Mutating a nanobody against a glycolipid transfer protein domain

The target was the glycolipid transfer protein domain-containing protein of Didymodactylos carnosus.

Target sequence: MASTEDNNYSLDKVYNTWQVVLREDGTVLLPEFIAAFRELIKFFDHLNIVFSFVSRDLVDKFVLIENLCKSEKYDYYKSVQTMLKYETSISSYDGTIALLRLLRALEFTYKFLQRSFLSETTKSTKTIAYETYKESLYKRHSKAVQWAVWAATNTLPKQQQLKQQLLKGEKEAGTVDKTFPIISNVYSAINNLYTEKDLLELVSL

Starting nanobody, numbered sequentially along the chain: QVQLQESGGGLVQPGGSLRLSCAASGSLSNFLGMGWYRQPPGKQREWVATITYGGKVPYADSVKGRFAISRDNAKNTVYLQMNDLKPEDTAVYYCNALSLFSESWGQGTQVTVSS

In silico complex, binder last:
Amino acid sequence: MASTEDNNYSLDKVYNTWQVVLREDGTVLLPEFIAAFRELIKFFDHLNIVFSFVSRDLVDKFVLIENLCKSEKYDYYKSVQTMLKYETSISSYDGTIALLRLLRALEFTYKFLQRSFLSETTKSTKTIAYETYKESLYKRHSKAVQWAVWAATNTLPKQQQLKQQLLKGEKEAGTVDKTFPIISNVYSAINNLYTEKDLLELVSL
Amino acid sequence: QVQLQESGGGLVQPGGSLRLSCAASGSLSNFLGMGWYRQPPGKQREWVATITYGGKVPYADSVKGRFAISRDNAKNTVYLQMNDLKPEDTAVYYCNALSLFSESWGQGTQVTVSS
């Protein structure tokens, strides 16, 4: 796989990487998911210093799963399905927990970005972010963390600037309209797999 | 996962002072902030103080004016200075990293305020 020299967010890269994660037969490819999410989370590296902390918090989860995918046990980590089956069978949940945390982060990330792109002029980006946070991660956080997140949302750029940043690297008009349904479908597929195995609450945070 | 280790607890008389430390295995700049909680005997863990992005430092009403939280990023350490200690401050004190996607708690340090 060719190394990318560009550490910048690109919608085209997000589109191209996300469309290969979920196969038609329902298989969710795990290394491809990690690579795709790494491209998406680059968006937050450029918002402000607090949002770069979001991507830093996720790096350990990406690295953990990437190491498993490169280990002698790599065959068990080709898909989410095979990982969940394997780790359940040995009662060792390192990849399962890391992916659960990534799934929770993904729920916030894609919903915030999609809602910000689609929203009319009736809501600010900080309102959209905090409402999305309340629907997702909020319940898992102490009041101290909830307050810190609220403070961070006050530093978000205005809606028009955020929309322009989201479209950076777009090669064809309408790419964003194709991209978020793809991400949503991947999210739902993983969420369903965790639901089926009663794993959504494996760890509180 | 960051690992957190509290220290500095002990036995102290009412009106006394203690300084708790929380050493982190990773950089404190990777977090939104740090907090101190305590669990009094037979009670639920309760919030004490938080130091967050931008340096704001909210305190629980019961400790305001007596306790001061601070941090030293170079040492990856957060401190809780506790003055004018009262018997009701007796608890196991825990530090907590304000993390979005994982749990980060220390093991706790016992503070006992007794004559």

All structures and binding changes described here were computed by a structure prediction model rather than measured.

The first candidate carried N30R in CDR1, which our computational screen predicted to strengthen binding. Both asparagine and arginine only grazed target F53 and R56, and binder F101 lost a backbone hydrogen bond to target R101, so the contacts did not explain the gain. This candidate became the template, the design on which further mutations were made.

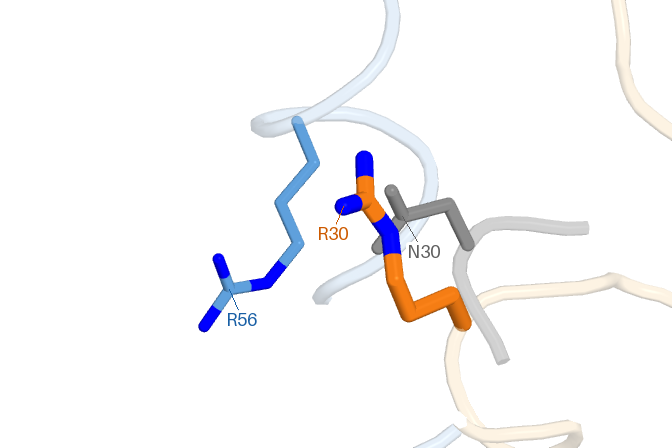
N30R beside target R56, with the old side chain in gray, the new one in orange and target residues in blue. Here and below, any dashes link polar atoms that lie close in one sampled model; the text goes by what most predictions agree on, which may be fewer bonds.

Next came T52A in CDR2 with L100I in CDR3: probably a better binder, by the prediction. Binder A52 still lay against target W147 and A148 but gave up A151. Binder I100 kept the backbone hydrogen bond to target H141, added one to D57, and packed against those residues instead of F53. The branching of isoleucine may have seated the loop better, although neither mutation was tested alone. Both were carried forward.

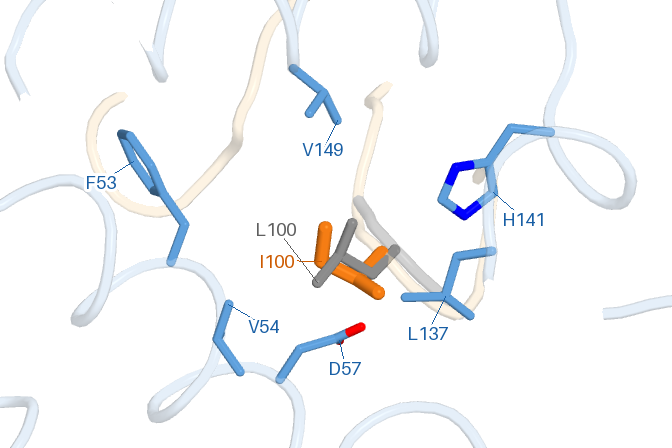
L100I among target F53, V54, D57, L137, H141 and V149.

Relative to the template, I100Y in CDR3 was predicted to make a much poorer binder. Isoleucine had fitted against target D57 and H141, with backbone hydrogen bonds to both. The tyrosine variant could not be placed reliably, so crowding by the larger ring was only a possible explanation. The template kept I100.

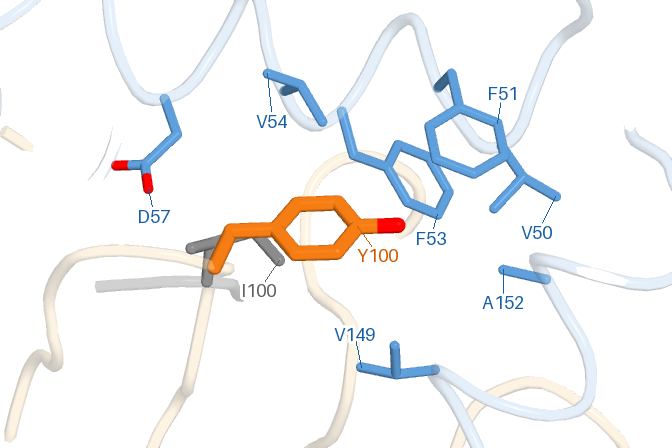
I100Y with target V50, F53, V54, D57 and V149.

Put simply, R30L in CDR1 was expected to make the nanobody stick more tightly. Leucine rested against target R56, as arginine had in the template, so the benefit may have come from removing a positive charge beside another. Elsewhere, binder W47 gained contact with target K143 and W147, and binder Y37 hydrogen-bonded to the backbone of target A144, while binder S29 and K56 lost contacts. L30 entered the template.

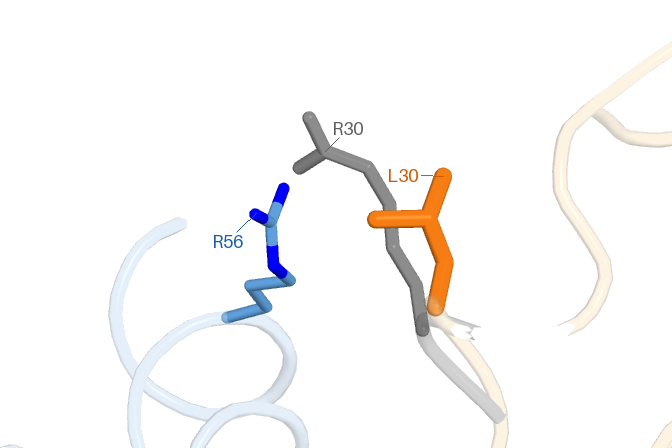
R30L beside target R56.

Placed in the template, G54N in CDR2 seemed unfavorable to predicted binding. Glycine had brushed target V50, A151, A152 and T155, whereas asparagine brushed only A151. Neighboring binder Y53 gained contacts with target A152 and T155, but binder Y37 and W47 lost interactions around target A144. A side chain here may have disturbed a turn that suited glycine. The mutation was dropped.

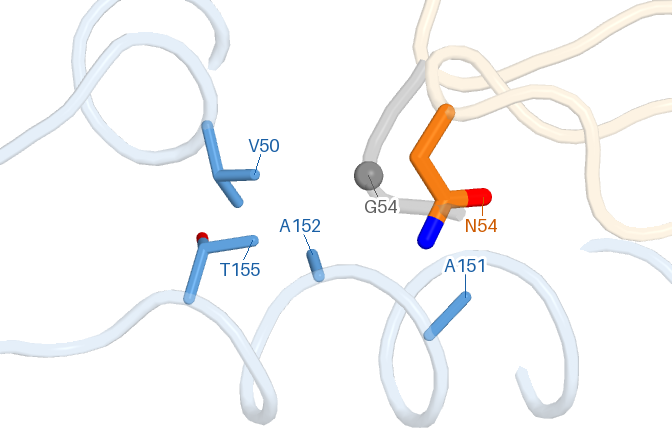
G54N near target V50, A151, A152 and T155.

According to the structural model, L30W in CDR1 with I100Y and F101I in CDR3 greatly decreased binding. Binder W30 still met target R56. Binder Y100 kept its backbone hydrogen bonds but lay against target V54 and L137 instead of F53 and H141, and binder I101 no longer reached target L205. The whole pose shifted. Tyrosine at 100 was a suspect, having fared badly alone, but its share here could not be separated. The template stayed as it was.

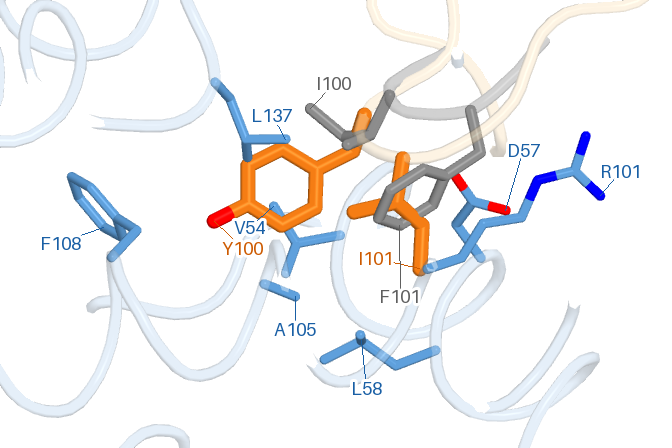
F101I and I100Y among target V54, D57, L58, R101, A105, F108 and L137.

In our computational screen, L32E in CDR1 was predicted to weaken binding severely. Leucine had nestled against target F53 and A148, and the glutamate variant gave no trustworthy arrangement of the complex. A carboxylate is costly to strip of water, and this nonpolar patch presumably offered nothing in return. L32 was retained.

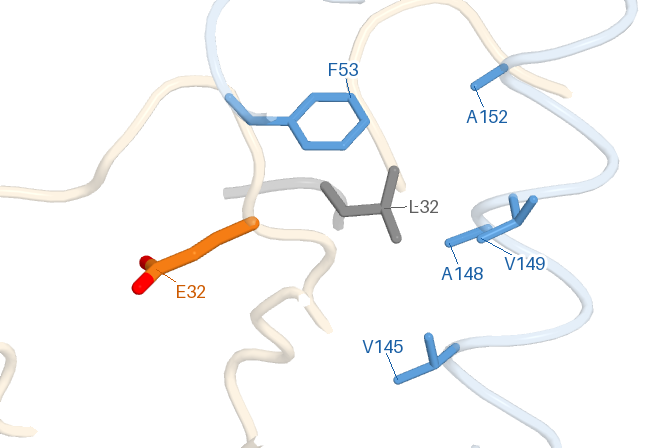
L32E, laid onto the template's pose, with target F53, V145, A148, V149 and A152.

Another candidate paired L32W in CDR1 with Y53L in CDR2: probably a far worse binder, as modelled. Binder W32 kept target A148 but traded F53 for V54 and V149. Binder L53 met target F53 instead of the I49 and V50 that tyrosine had covered. Packing between binder L30 and target R56, and between binder I100 and target H141, was also lost. Both new residues were hydrophobic, which suggested that shape mattered too. Neither was kept.

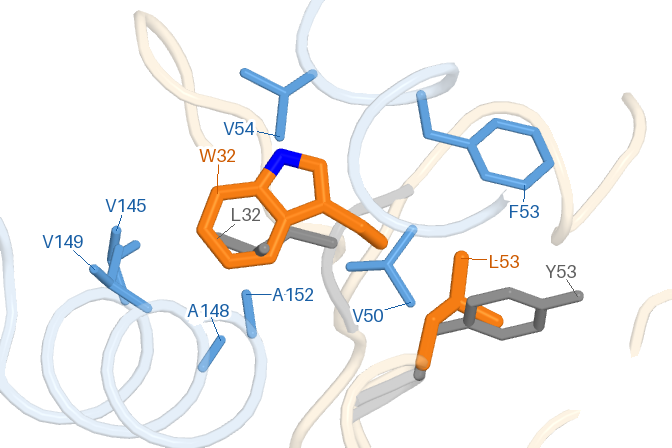
L32W and Y53L with target V50, F53, V54, A148 and V149.

Relative to the template, L32G in CDR1 with L98F and E103K in CDR3 gave a much poorer predicted binder. Without a side chain, binder G32 only skimmed target F53. Binder F98 lay on target V145 and A148, where leucine had covered A144 and V145. Binder E103 had hydrogen-bonded to target S142 and leaned on V145, but lysine found no lasting partner. Any of these changes could have contributed, and all were discarded.

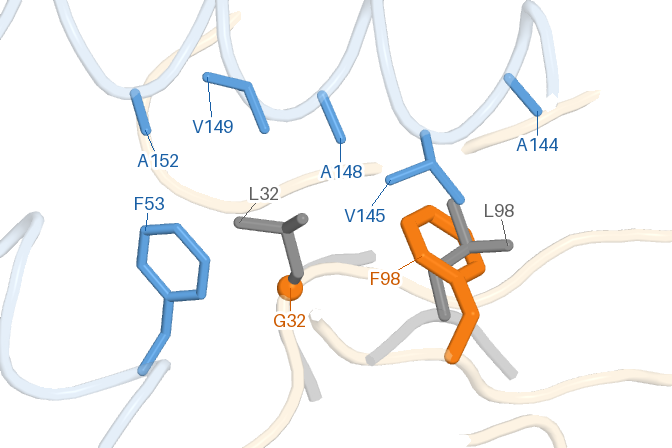
L98F and L32G with target F53, A144, V145, A148, V149 and A152.

P58N in CDR2, combined with S99R and F101Y in CDR3, was expected to make the nanobody hold the target more tightly. Binder N58 stayed against target W147, like the proline before it. Binder S99 had hardly reached target D57, whereas the longer, positive R99 formed a salt bridge with it. Binder Y101 kept an aromatic ring among target L58, K61, R101 and L205, added packing with D57 and L137, and hydrogen-bonded to the backbone of R101 and A105, presumably through its hydroxyl. CDR2 also gained contact with target W147, while binder Y37 and W47 lost some interactions. The new polar contacts were a plausible source of the gain, though no mutation was isolated. All three joined the template.

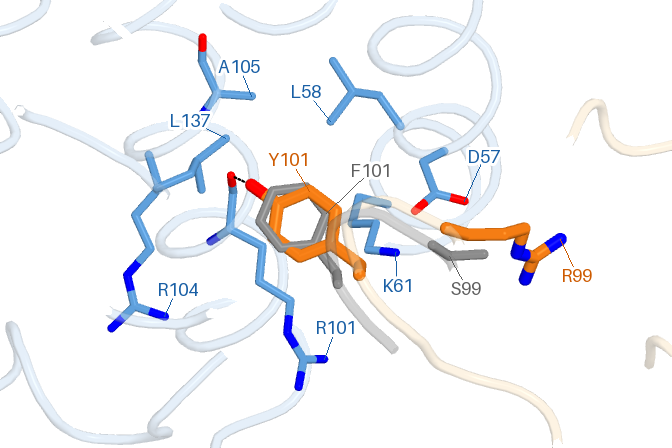
F101Y and S99R among target D57, L58, K61, R101, R104, A105 and L137.

In this template, Y101L in CDR3 appeared strongly unfavorable to modelled binding. Leucine still touched target D57 and L58 and packed against A105, but it lost tyrosine's packing with K61, R101, L137 and L205, and had no hydroxyl to offer the target backbone. Binder E103 also let go of target S142 and V145, while binder R99 gained a salt bridge to target D60 but came near the like-charged K61. The pocket seemed to prefer a long aromatic side chain, and Y101 stayed.

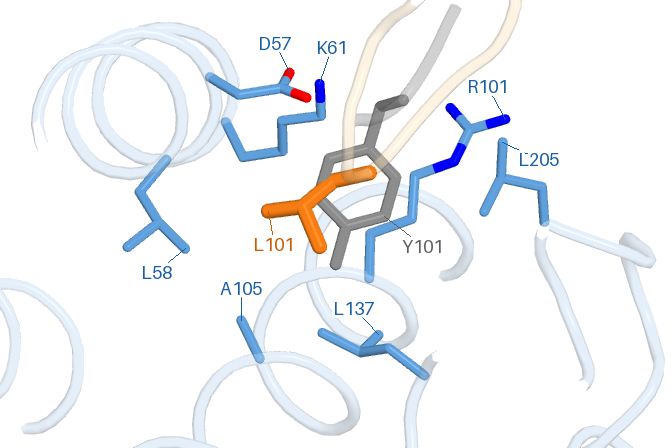
Y101L among target D57, L58, K61, R101, A105, L137 and L205.

According to the structural model, Y53F in CDR2 together with Y101L in CDR3 sharply decreased binding. The binder's new phenylalanine kept contact with target F53 and added I49. Binder L101 again fell short of target K61, L137 and L205, and binder E103 again lost its contacts. Since Y101L alone had caused a large predicted loss, this candidate said little about Y53F. Neither mutation was adopted.

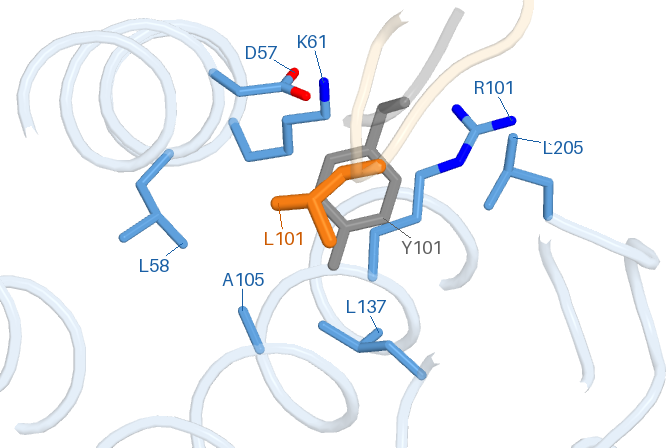
The Y101L mutation of this pair, with target D57, L58, K61, R101, A105, L137 and L205.

Our computational screen predicted that E103L in CDR3 would weaken binding greatly. Glutamate had hydrogen-bonded to target S142 and rested on V145, whereas leucine turned to target L205. A nonpolar side chain cannot accept that hydrogen bond, and the new hydrophobic contact apparently did not make up for it. The template kept E103.

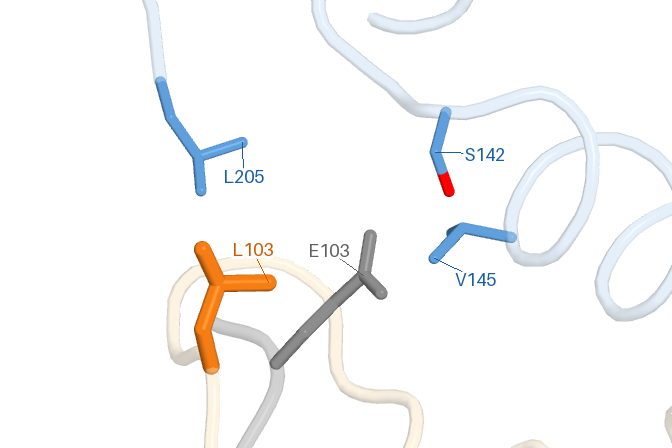
E103L with target S142, V145 and L205.

Then came L32R in CDR1: probably a far worse binder, by the computation. Leucine had lain against target F53, and with arginine the model could not settle on a dependable pose. As glutamate had also fared badly here, the likely problem was placing a charge of either sign on a nonpolar surface. The mutation was set aside.

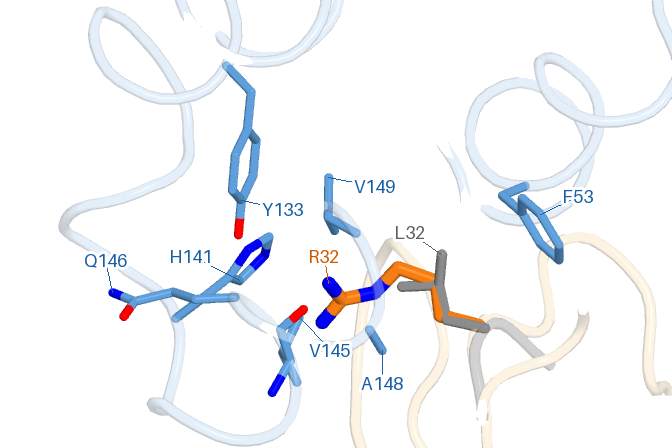
L32R, laid onto the template's pose, with target F53, H141, V145, A148 and V149.

Compared with the template, L30G and G33A in CDR1 with Y101L in CDR3 were predicted to make a much poorer binder. Binder G30 only grazed target R56, where leucine had packed, and binder A33 scarcely reached target A148. Binder L101 lacked tyrosine's contacts with target L137 and L205, and binder L32 and E103 lost their usual partners. With Y101L present, the cost of the CDR1 mutations could not be judged. None was carried forward.

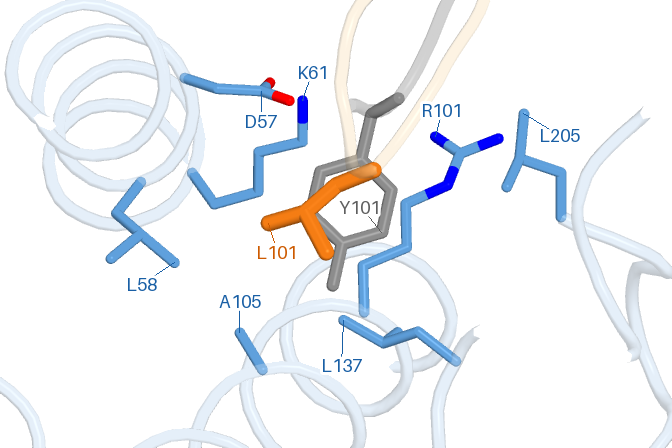
The Y101L mutation of this trio, with target D57, L58, K61, R101, A105, L137 and L205.

When placed in the template, A52N in CDR2 seemed highly unfavorable to predicted binding. Both side chains lay against target W147, and binder Y53 even gained contact with target I49, so the contacts did not account for the loss. A larger, polar amide may have been hard to bury beside the tryptophan ring. A52 remained.

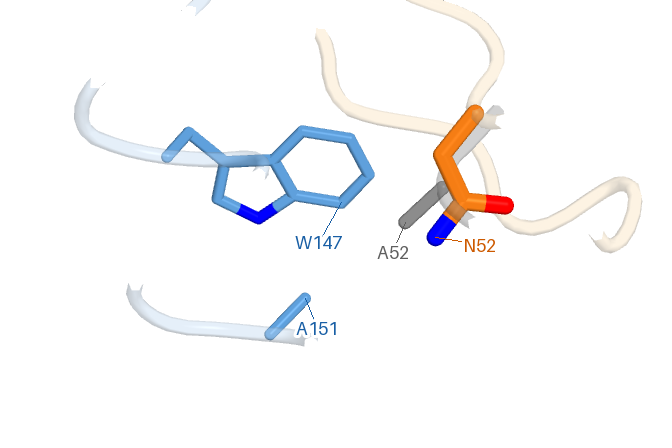
A52N beside target W147 and A151.

The best design overall was the tenth candidate, which differed from the start by N30L, T52A, P58N, S99R, L100I and F101Y. It was predicted to bind far better than the starting nanobody, and its interface was modelled with confidence.

Final sequence: QVQLQESGGGLVQPGGSLRLSCAASGSLSLFLGMGWYRQPPGKQREWVATIAYGGKVNYADSVKGRFAISRDNAKNTVYLQMNDLKPEDTAVYYCNALRIYSESWGQGTQVTVSS

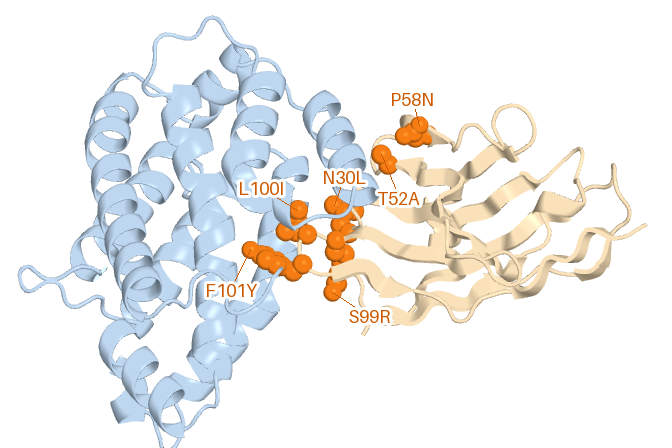
The whole final complex, with the target in pale blue, the binder in pale orange and side chains that differ from the start as orange spheres.

The predictions favored an interface built around CDR3. There, they favored an aromatic residue at binder position 101, with tyrosine in the best design filling the pocket lined by target L58, K61, R101, L137 and L205 and hydrogen-bonding to the target backbone. Beside it, a compact I100 made backbone hydrogen bonds with target D57 and H141, and a positive R99 paired with D57, though both arrived alongside other mutations. Binder E103 supplied a hydrogen-bond acceptor for target S142, and binder L98 covered target A144 and V145.

In CDR1, the predictions favored leucine at 30 against target R56 and leucine at 32 against target F53. In CDR2, they favored glycine at 54 and a small alanine at 52, which joined binder T50, K56 and N58 around target W147. They argued against a charge at binder position 32, asparagine at 52 or 54, tyrosine at 100, and leucine at 101 or 103.